# Refining a minibinder against a Moraxella helix-turn-helix domain

The target is a helix-turn-helix domain from Moraxella.

Target sequence: MMDTLAERLKFARKSKSISQAEIANLIEGLSQSAYSQLESGLVKSSSKIVELANLFGVSPTWLATGQGDMYQQNDIFTFKNANSQITHYPSATITQKESISLPFLFGQEDDLEDCFTTLVIGDDMNPVLGHLSTVVVDKRKAPLPIVNGMIYAIVYHDRILCRYLRQNINNTIQIYSELDKQGDTLPADEFFNRYQIMGGVIYHIQSHQWQ

Starting minibinder: SSYEIYIYKRPKNPGSPWIKLAIKIEPVDSDTLKVEVKDENGKILYEDYYDKSIKIIVFEVEDIRVPLIIPDLKN

The predicted pose of the binder on its target:
């Protein structure tokens, strides 16, 4: 039924009871004739897809492709109040951090307040976490009990390190890595004297740019 | 040009392999970026369009929100 952009545009416009002339008045750079060509199928794409989706109150992904829910509400094309901030540690040290304001692109929940990002410095967690990859750390994963085999961001001498932790029933904590799978095992009191757990690693990210 | 980002999501079971998400970001016009997210089998999990002025996005895939730093893409 709505397999084409033209069909989706027509359906969305009629669902809002908006005329083609009204669209041209509300969207700069899109004439009524240009819109008419999109809705007739003569033109198969538009630089105004996101503006049209916002006008119709529909998802840009649905409008452009037919995929997903027609009525996704948290589209990214409208920059909304950027009240959420996230901390980033660009050198994997607690002394060098940034606070970055984010546009609300998805949802309105407070989960970002519980997360931060940091670079991974060194090869200790290779190949699971590569040197200069970025990790997302969930601060809520700092409370006990420690989840055995989870990767944590911990602080040692102001450095942020990513390590596996294992809490044993004899009240010791093993700190280990991909490079050193035996690692060190410390009484819990000594561990917390030396390290601070910042949170659990929930994602890691690698990027490439192609021509 | 395009920019490719690989996000490895922690599995619910700690011994399981990390879940790979492949993100491709490419311009579709002078003001708009297309973001496409695929699983390791090439299934499209998420596809959306972004204004080029956006430097950091938060998106939700498989019920998890991920803040993502978008690199500065040049035309």
């Amino acid at each position: 039924m709505m397999d084409t952009l033209a069909e989706r545009l027509k359906f969305a416009r009629k669902s809002k009871s908006i005329s083609q002339a009204e669209i041209a008045n509300l969207i700069e750079g899109l004439s009524q004739s240009a819109y008419s060509q999109l809705e007739s199928g003569l033109v198969k794409s538009s630089s105004k897809i996101v503006e049209l989706a916002n006008l119709f109150g529909v998802s840009p992904t649905w409008l452009a492709t037919g995929q997903g829910d027609m009525y996704q509400q948290n589209d990214i094309f409208t920059f909304k109040n950027a009240n959420s901030q996230i901390t980033h540690y660009p050198s994997a040290t607690i002394t060098q951090k940034e606070s970055i304001s984010l546009p609300f692109l998805f949802g309105q929940e407070d989960d970002l307040e519980d997360c931060f990002t940091t670079l991974v410095i060194g090869d200790d967690m290779n190949p699971v976490l590569g040197h200069l990859s970025t990790v997302v750390v969930d601060k809520r994963k700092a409370p006990l009990p420690i989840v055995n085999g989870m990767i944590y961001a911990i602080v040692y001498h102001d450095r942020i390190l990513c390590r596996y932790l294992r809490q044993n029933i004899n009240n010791t904590i093993q700190i280990y890595s991909e490079l050193d799978k035996q690692g060190d095992t410390l009484p819990a009191d000594e561990f917390f004297n030396r390290y601070q757990i910042m949170g659990g690693v929930i994602y890691h990210i690698q990027s490439h740019q192609w021509q | 040009s395009s920019y490719e980002i690989y996000i490895y999501k922690r599995p619910k079971n700690p011994g399981s392999p990390w879940i790979k998400l492949a993100i491709k970001i490419e311009p579709v016009d002078s003001d708009t970026l297309k973001v496409e997210v695929k699983d390791e089998n090439g299934k499209i999990l998420y596809e959306d369009y972004y204004d080029k002025s956006i430097k950091i996005i938060v998106f939700e895939v498989e019920d998890i929100r991920v803040p993502l730093i978008i690199p500065d893409l040049k035309n």

Every structure and change in binding described here is predicted, not measured.

## 1. Tyr8Arg/Arg65Asn/Ile69Val

Problem: In the binder's first strand, Tyr8 forms a backbone hydrogen bond with target His204 and lies against His204 and Gln206. In its sixth strand, Arg65 grazes target Phe106 and Gly107, while Ile69 has no steady partner. If we introduce Tyr8Arg/Arg65Asn/Ile69Val, does predicted binding go down?

Solution: Yes, it drops, so the starting sequence remains the working design. The mutant cannot be placed reliably on the target, leaving no contacts to show which substitution is responsible.

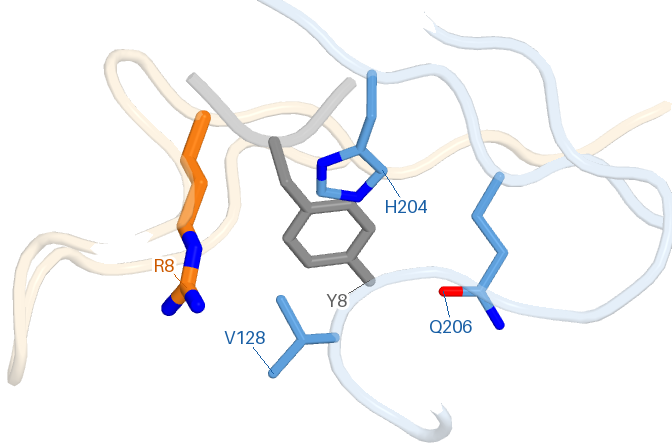
Tyr8Arg, with the old side chain in gray, the new one in orange, and target Val128, His204 and Gln206 in blue. Here and below, any dashes link polar atoms that lie close in one sampled model; a bond that most other predictions lack is treated as absent in the text.

## 2. Pro67Arg

Problem: Pro67, in the binder's sixth strand, makes no lasting contact with the target. Is binding lost with Pro67Arg?

Solution: No, a gain is predicted, and this becomes the working design. The binder shifts, with Arg67 bonding backbone to backbone with target Phe104 and resting against Leu105. Binder Pro14 also meets target Gly149. Proline lacks a backbone NH, so replacing it probably helps this strand pair with the target.

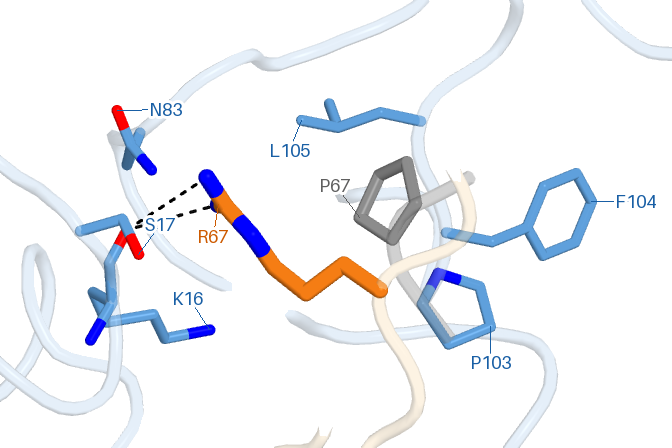
Pro67Arg near target Pro103, Phe104 and Leu105, with the old binder overlaid on the new pose.

## 3. Tyr8Ser/Arg10Lys/Pro14Ile

Problem: Binder Tyr8 lies against target His204. In the following binder loop, Arg10 touches target Met150 and Ile202 near the like-charged Lys141, and Pro14 touches target Gly149. What happens to affinity with Tyr8Ser/Arg10Lys/Pro14Ile?

Solution: Predicted affinity holds about steady, and the working design stays. Ser8 and Lys10 keep the backbone bonds to target His204 and Ile202, while Ile14 meets target Val147. Strand pairing may matter more here than the tyrosine ring.

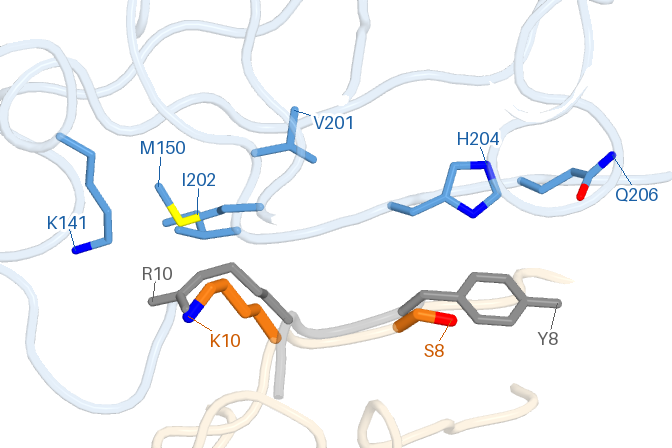
Arg10Lys and Tyr8Ser with target Lys141, Met150, Ile202 and His204.

## 4. Pro14Ser

Problem: The binder's loop residue Pro14 sits against target Gly149. How should Pro14Ser rank against the working design?

Solution: Far below it in predicted binding, so it is dropped. No dependable pose emerges. Isoleucine at this position kept a pose in the previous mutant, so the cause may be lost nonpolar surface more than lost proline rigidity.

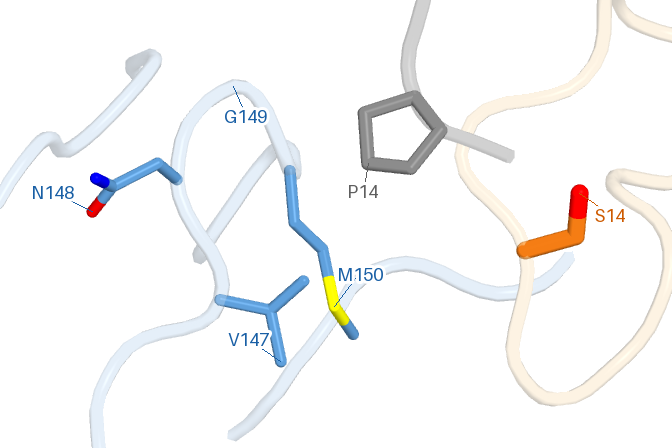
Pro14Ser laid onto the earlier pose, beside target Val147, Asn148, Gly149 and Met150.

## 5. Arg10Met

Problem: Binder Arg10 contacts target Met150 and Ile202, with its charge near Lys141. How does Arg10Met affect recognition of the target?

Solution: Modelled recognition looks essentially the same, and Arg10 stays. Met10 keeps the backbone bond and packing and also reaches target Ile151. Trading the charge for a long hydrophobic side chain apparently buys little.

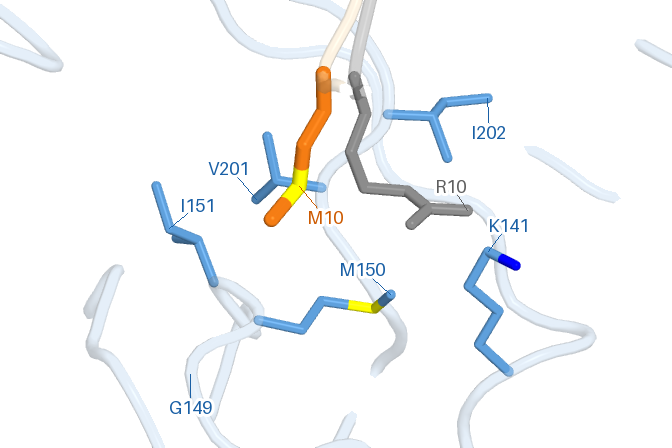
Arg10Met among target Lys141, Met150, Ile151 and Ile202.

## 6. Trp18Phe/Leu68Ile

Problem: Trp18, in a binder loop, nestles against target Ile151, Tyr203 and His204. Leu68, in the sixth strand, brushes target Pro103. If we introduce Trp18Phe/Leu68Ile, does binding go down?

Solution: Yes, predicted binding drops sharply, and the mutant is discarded. It has no reliable pose. The smaller phenyl ring may fail to cover the patch that tryptophan occupies, although neither substitution is tested alone.

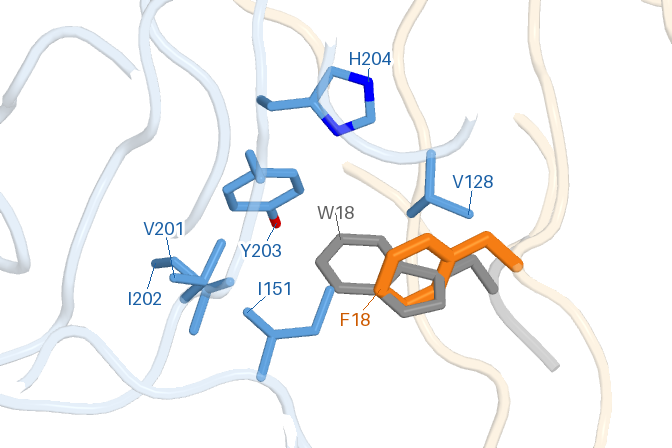
Trp18Phe with target Val128, Ile151, Tyr203 and His204.

## 7. Tyr8Leu/Arg10Trp/Pro14Tyr

Problem: Binder Tyr8 contacts target His204, Arg10 contacts target Met150 and Ile202, and Pro14 contacts target Gly149. Is binding lost with Tyr8Leu/Arg10Trp/Pro14Tyr?

Solution: Yes, computed binding declines, and the working design stands. The first strand slips by two residues, so Leu8 pairs with target Ile202. Trp10 spreads over a patch including target Val147, Met150 and Tyr152, and Tyr14 meets target Asn148. These contacts apparently fail to repay the slip, which costs binder Ser2 its bond to target Trp210.

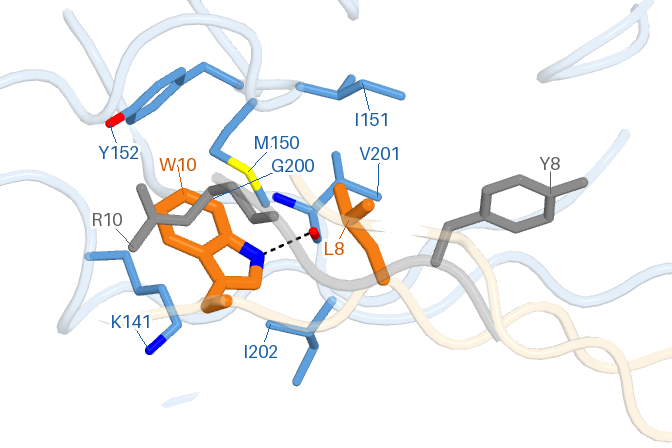
Arg10Trp and Tyr8Leu with target Lys141, Met150, Tyr152 and Ile202.

## 8. Asp72Lys

Problem: Asp72, in the binder's tail, has no steady target partner. What happens to affinity when Asp72Lys is introduced?

Solution: Predicted affinity is about unchanged, and the substitution is not kept. Lys72 finds no partner either, which probably explains why reversing the charge matters so little.

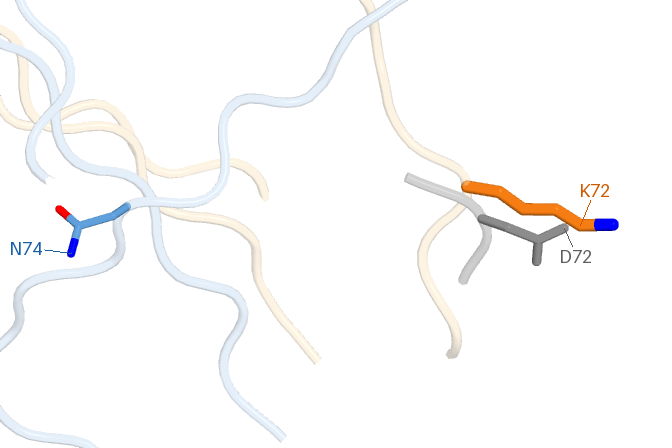
Asp72Lys with target Asn74.

## 9. Tyr8Ser/Asp48Arg/Arg65Lys

Problem: Binder Tyr8 rests on target His204, Asp48 in the fourth strand has no regular target contact, and Arg65 skims target Leu105, Phe106 and Gly107. Where should Tyr8Ser/Asp48Arg/Arg65Lys rank?

Solution: Above the working design in predicted binding, so all three carry forward. In a shifted pose, Ser8 keeps its backbone bond, Arg48 meets target Tyr71, and Lys65 touches target Phe77 and pairs with the backbone of Gly107. Binder Thr32 and Tyr49 reach target Phe11 and Ser15, respectively. The wider footprint may explain the gain, but no single substitution can be credited.

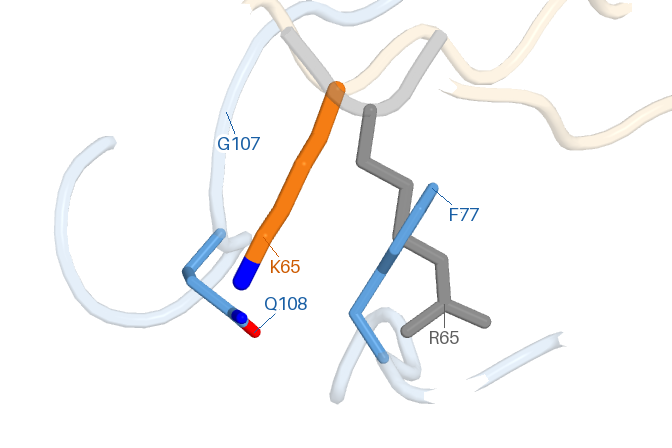
Arg65Lys near target Phe77, Gly107 and Gln108, with the old binder overlaid on the new pose.

## 10. Ser2Thr

Problem: Ser2, early in the binder's first strand, pairs with the backbone of target Trp210. What does Ser2Thr do to recognition?

Solution: Predicted recognition is much the same, so the working design is unchanged. Thr2 keeps the bond and also leans on target Trp210, but one extra methyl group seems to add little.

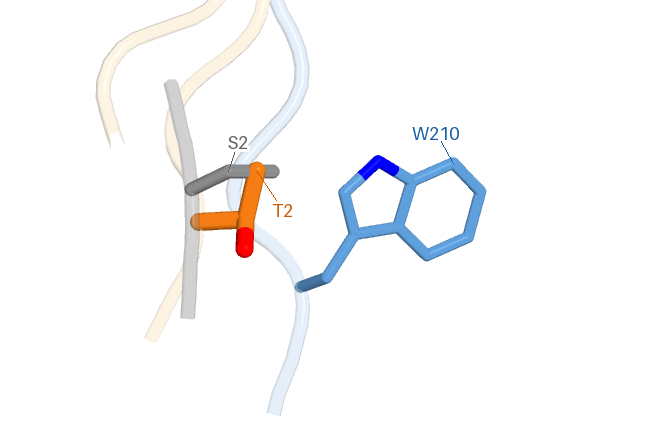
Ser2Thr beside target Trp210.

## 11. Ser1Ala/Arg48Tyr/Arg67Lys

Problem: The binder's terminal Ser1 grazes target Trp210 and Gln211, and Arg48 touches target Tyr71. Arg67 now lies against target Phe79, Ala82 and Leu105, pairing with the Leu105 backbone. If we introduce Ser1Ala/Arg48Tyr/Arg67Lys, does binding go down?

Solution: Yes, it is predicted to fall steeply, and the mutant is set aside. Ala1 still grazes target Trp210, but Tyr48 loses target Tyr71, and Lys67 retains only target Leu105. Binder Thr32 and Tyr49 lose their contacts too. Losing either arginine, or both, could be the cause.

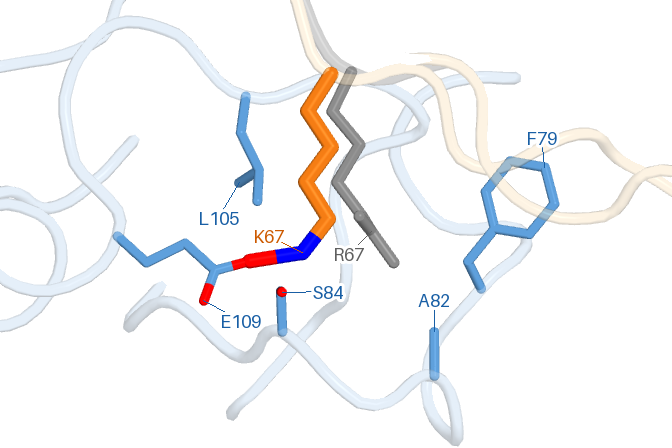
Arg67Lys with target Phe79, Ala82, Leu105 and Glu109.

## 12. Arg67Pro

Problem: Binder Arg67 contacts target Phe79, Ala82 and Leu105. Is binding lost with Arg67Pro, which restores the starting residue?

Solution: Yes, modelled binding declines greatly, and Arg67 stays. The mutant has no trustworthy pose. In keeping with mutant 2, proline probably disrupts strand pairing as well as removing the long side chain.

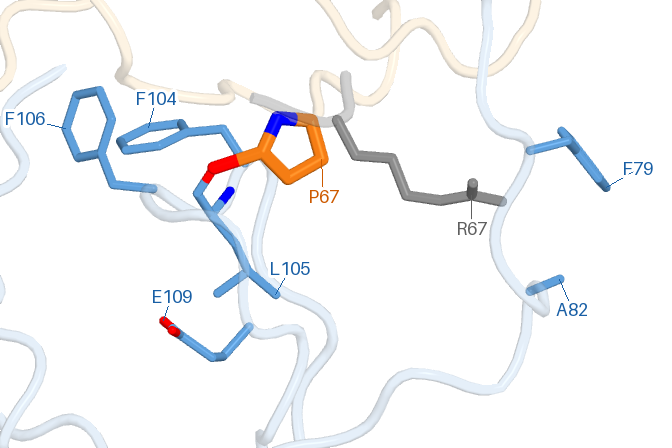
Arg67Pro with target Phe79, Ala82, Phe104 and Leu105.

## 13. Glu4Val/Asp51His/Ile56His

Problem: Glu4, in the binder's first strand, pairs with target His208. Asp51 in the fourth strand lightly touches target Met2 and Phe11, and Ile56 in the fifth brushes target Ala82. What happens to affinity with Glu4Val/Asp51His/Ile56His?

Solution: Computed affinity holds roughly steady, and none is kept. Val4 preserves the pairing and meets target Trp210, His51 settles against target Met2 and Phe11, and His56 has no steady partner. The contacts do not explain why this added packing brings no gain.

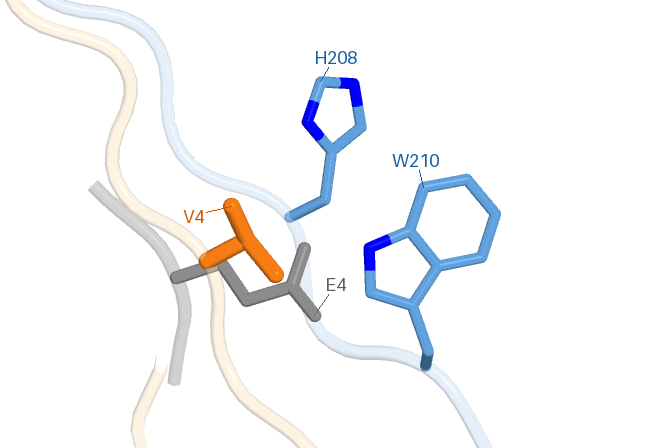
Glu4Val with target His208 and Trp210.

## 14. Ser2Thr/Arg10Ala

Problem: Binder Ser2 pairs with target Trp210, while Arg10 pairs with target Ile202 and touches Met150. How should Ser2Thr/Arg10Ala rank?

Solution: Higher in predicted binding, making it the new working design. Thr2 leans on target Trp210, Ala10 keeps its hold on target Ile202, and Pro14 gains target Val147, although Lys65 loses its bond to target Gly107. Ser2Thr alone was neutral, which points to Ala10 or the combination. A small side chain may let the loop settle better than arginine or methionine does.

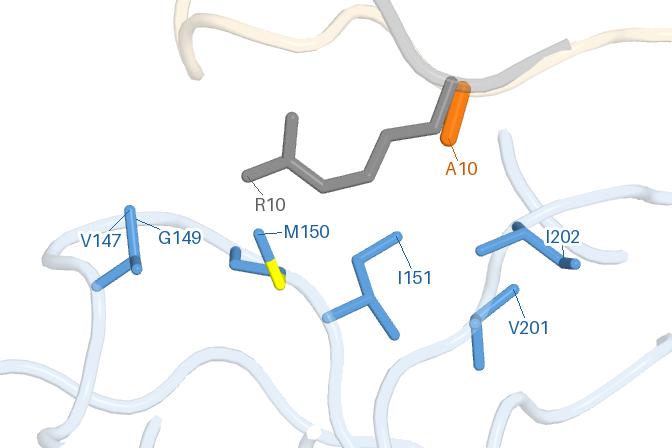
Arg10Ala with target Val147, Met150, Ile151 and Ile202.

## 15. Glu4Asp

Problem: Binder Glu4 pairs with target His208, and both touches and hydrogen-bonds to Trp210. How does Glu4Asp affect recognition?

Solution: Recognition is expected to be essentially the same, and the substitution is not adopted. The shorter Asp4 keeps both hydrogen bonds but loses the packing against target Trp210, suggesting that glutamate's packing contributes little.

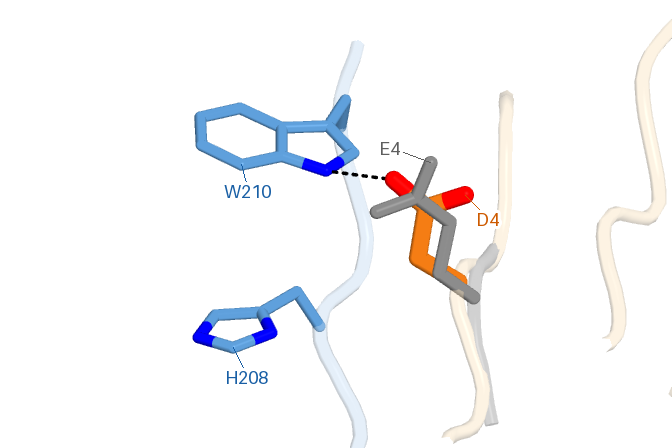
Glu4Asp with target His208 and Trp210.

## 16. Glu4Tyr

Problem: Binder Glu4 still contacts target His208 and Trp210. If we introduce Glu4Tyr, does binding go down?

Solution: No, predicted binding goes up, and Tyr4 is kept. It preserves the backbone pairing and lies against target Trp210 and Val50, a helix residue. The pose shifts, bringing binder Tyr6 to target Asn54, while binder Thr32 and Arg48 part from target Phe11 and Tyr71. The ring probably spans a gap that valine, aspartate and glutamate leave unfilled.

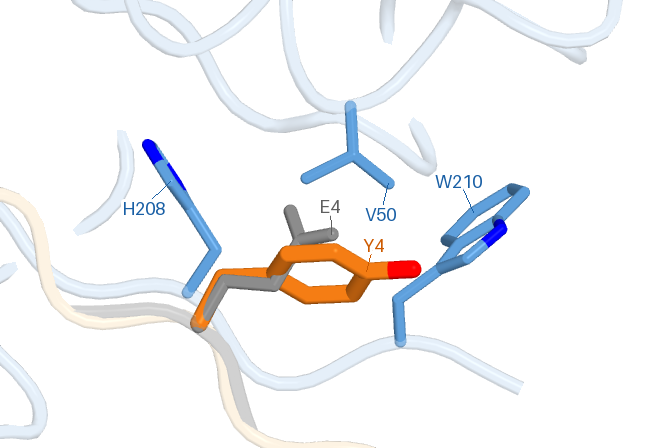
Glu4Tyr near target Val50, His208 and Trp210, with the old binder overlaid on the new pose.

## What this target wants from a binder

The best design is mutant 16, carrying Ser2Thr/Glu4Tyr/Tyr8Ser/Arg10Ala/Asp48Arg/Arg65Lys/Pro67Arg. Its predicted binding is far better than that of the start, and its interface is modelled with confidence.

Final sequence: STYYIYISKAPKNPGSPWIKLAIKIEPVDSDTLKVEVKDENGKILYERYYDKSIKIIVFEVEDIKVRLIIPDLKN

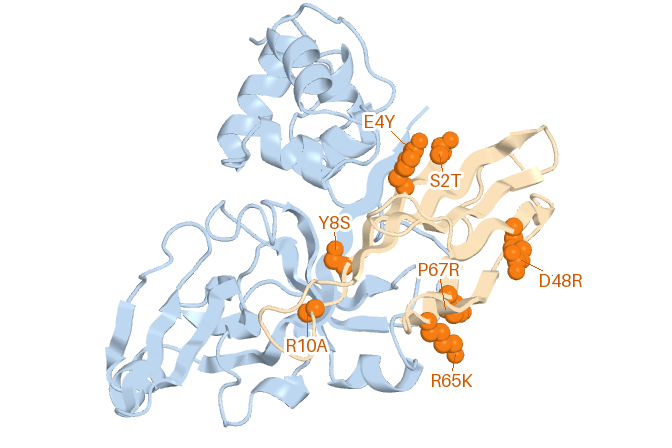
The final complex, with the target in pale blue, the binder in pale orange, and side chains that differ from the start as orange spheres.

The predictions favor a binder whose positions 2, 4, 6, 8 and 10 pair with the backbone of target Trp210, His208, Gln206, His204 and Ile202, respectively. Along this edge, they favor tyrosine at 4 to reach target Val50, while serine suffices at 8 and alanine does well at 10 alongside Thr2.

In the binder's loop, they favor nonpolar surface: Pro14 against target Val147 through Met150, and probably the large Trp18 against target Val128 and Ile151. In the sixth strand, they favor Arg67, which in the final model rests on target Leu105 and forms a salt bridge with Glu109, while binder Ile69 pairs with target Pro103.

The predictions argue most directly against proline at 67 and serine at 14. On the less certain evidence of combined substitutions, they also discourage shrinking Trp18, replacing Arg48 and Arg67 together, introducing Tyr8Arg/Arg65Asn/Ile69Val, and loading positions 8, 10 and 14 with bulky hydrophobic residues at once.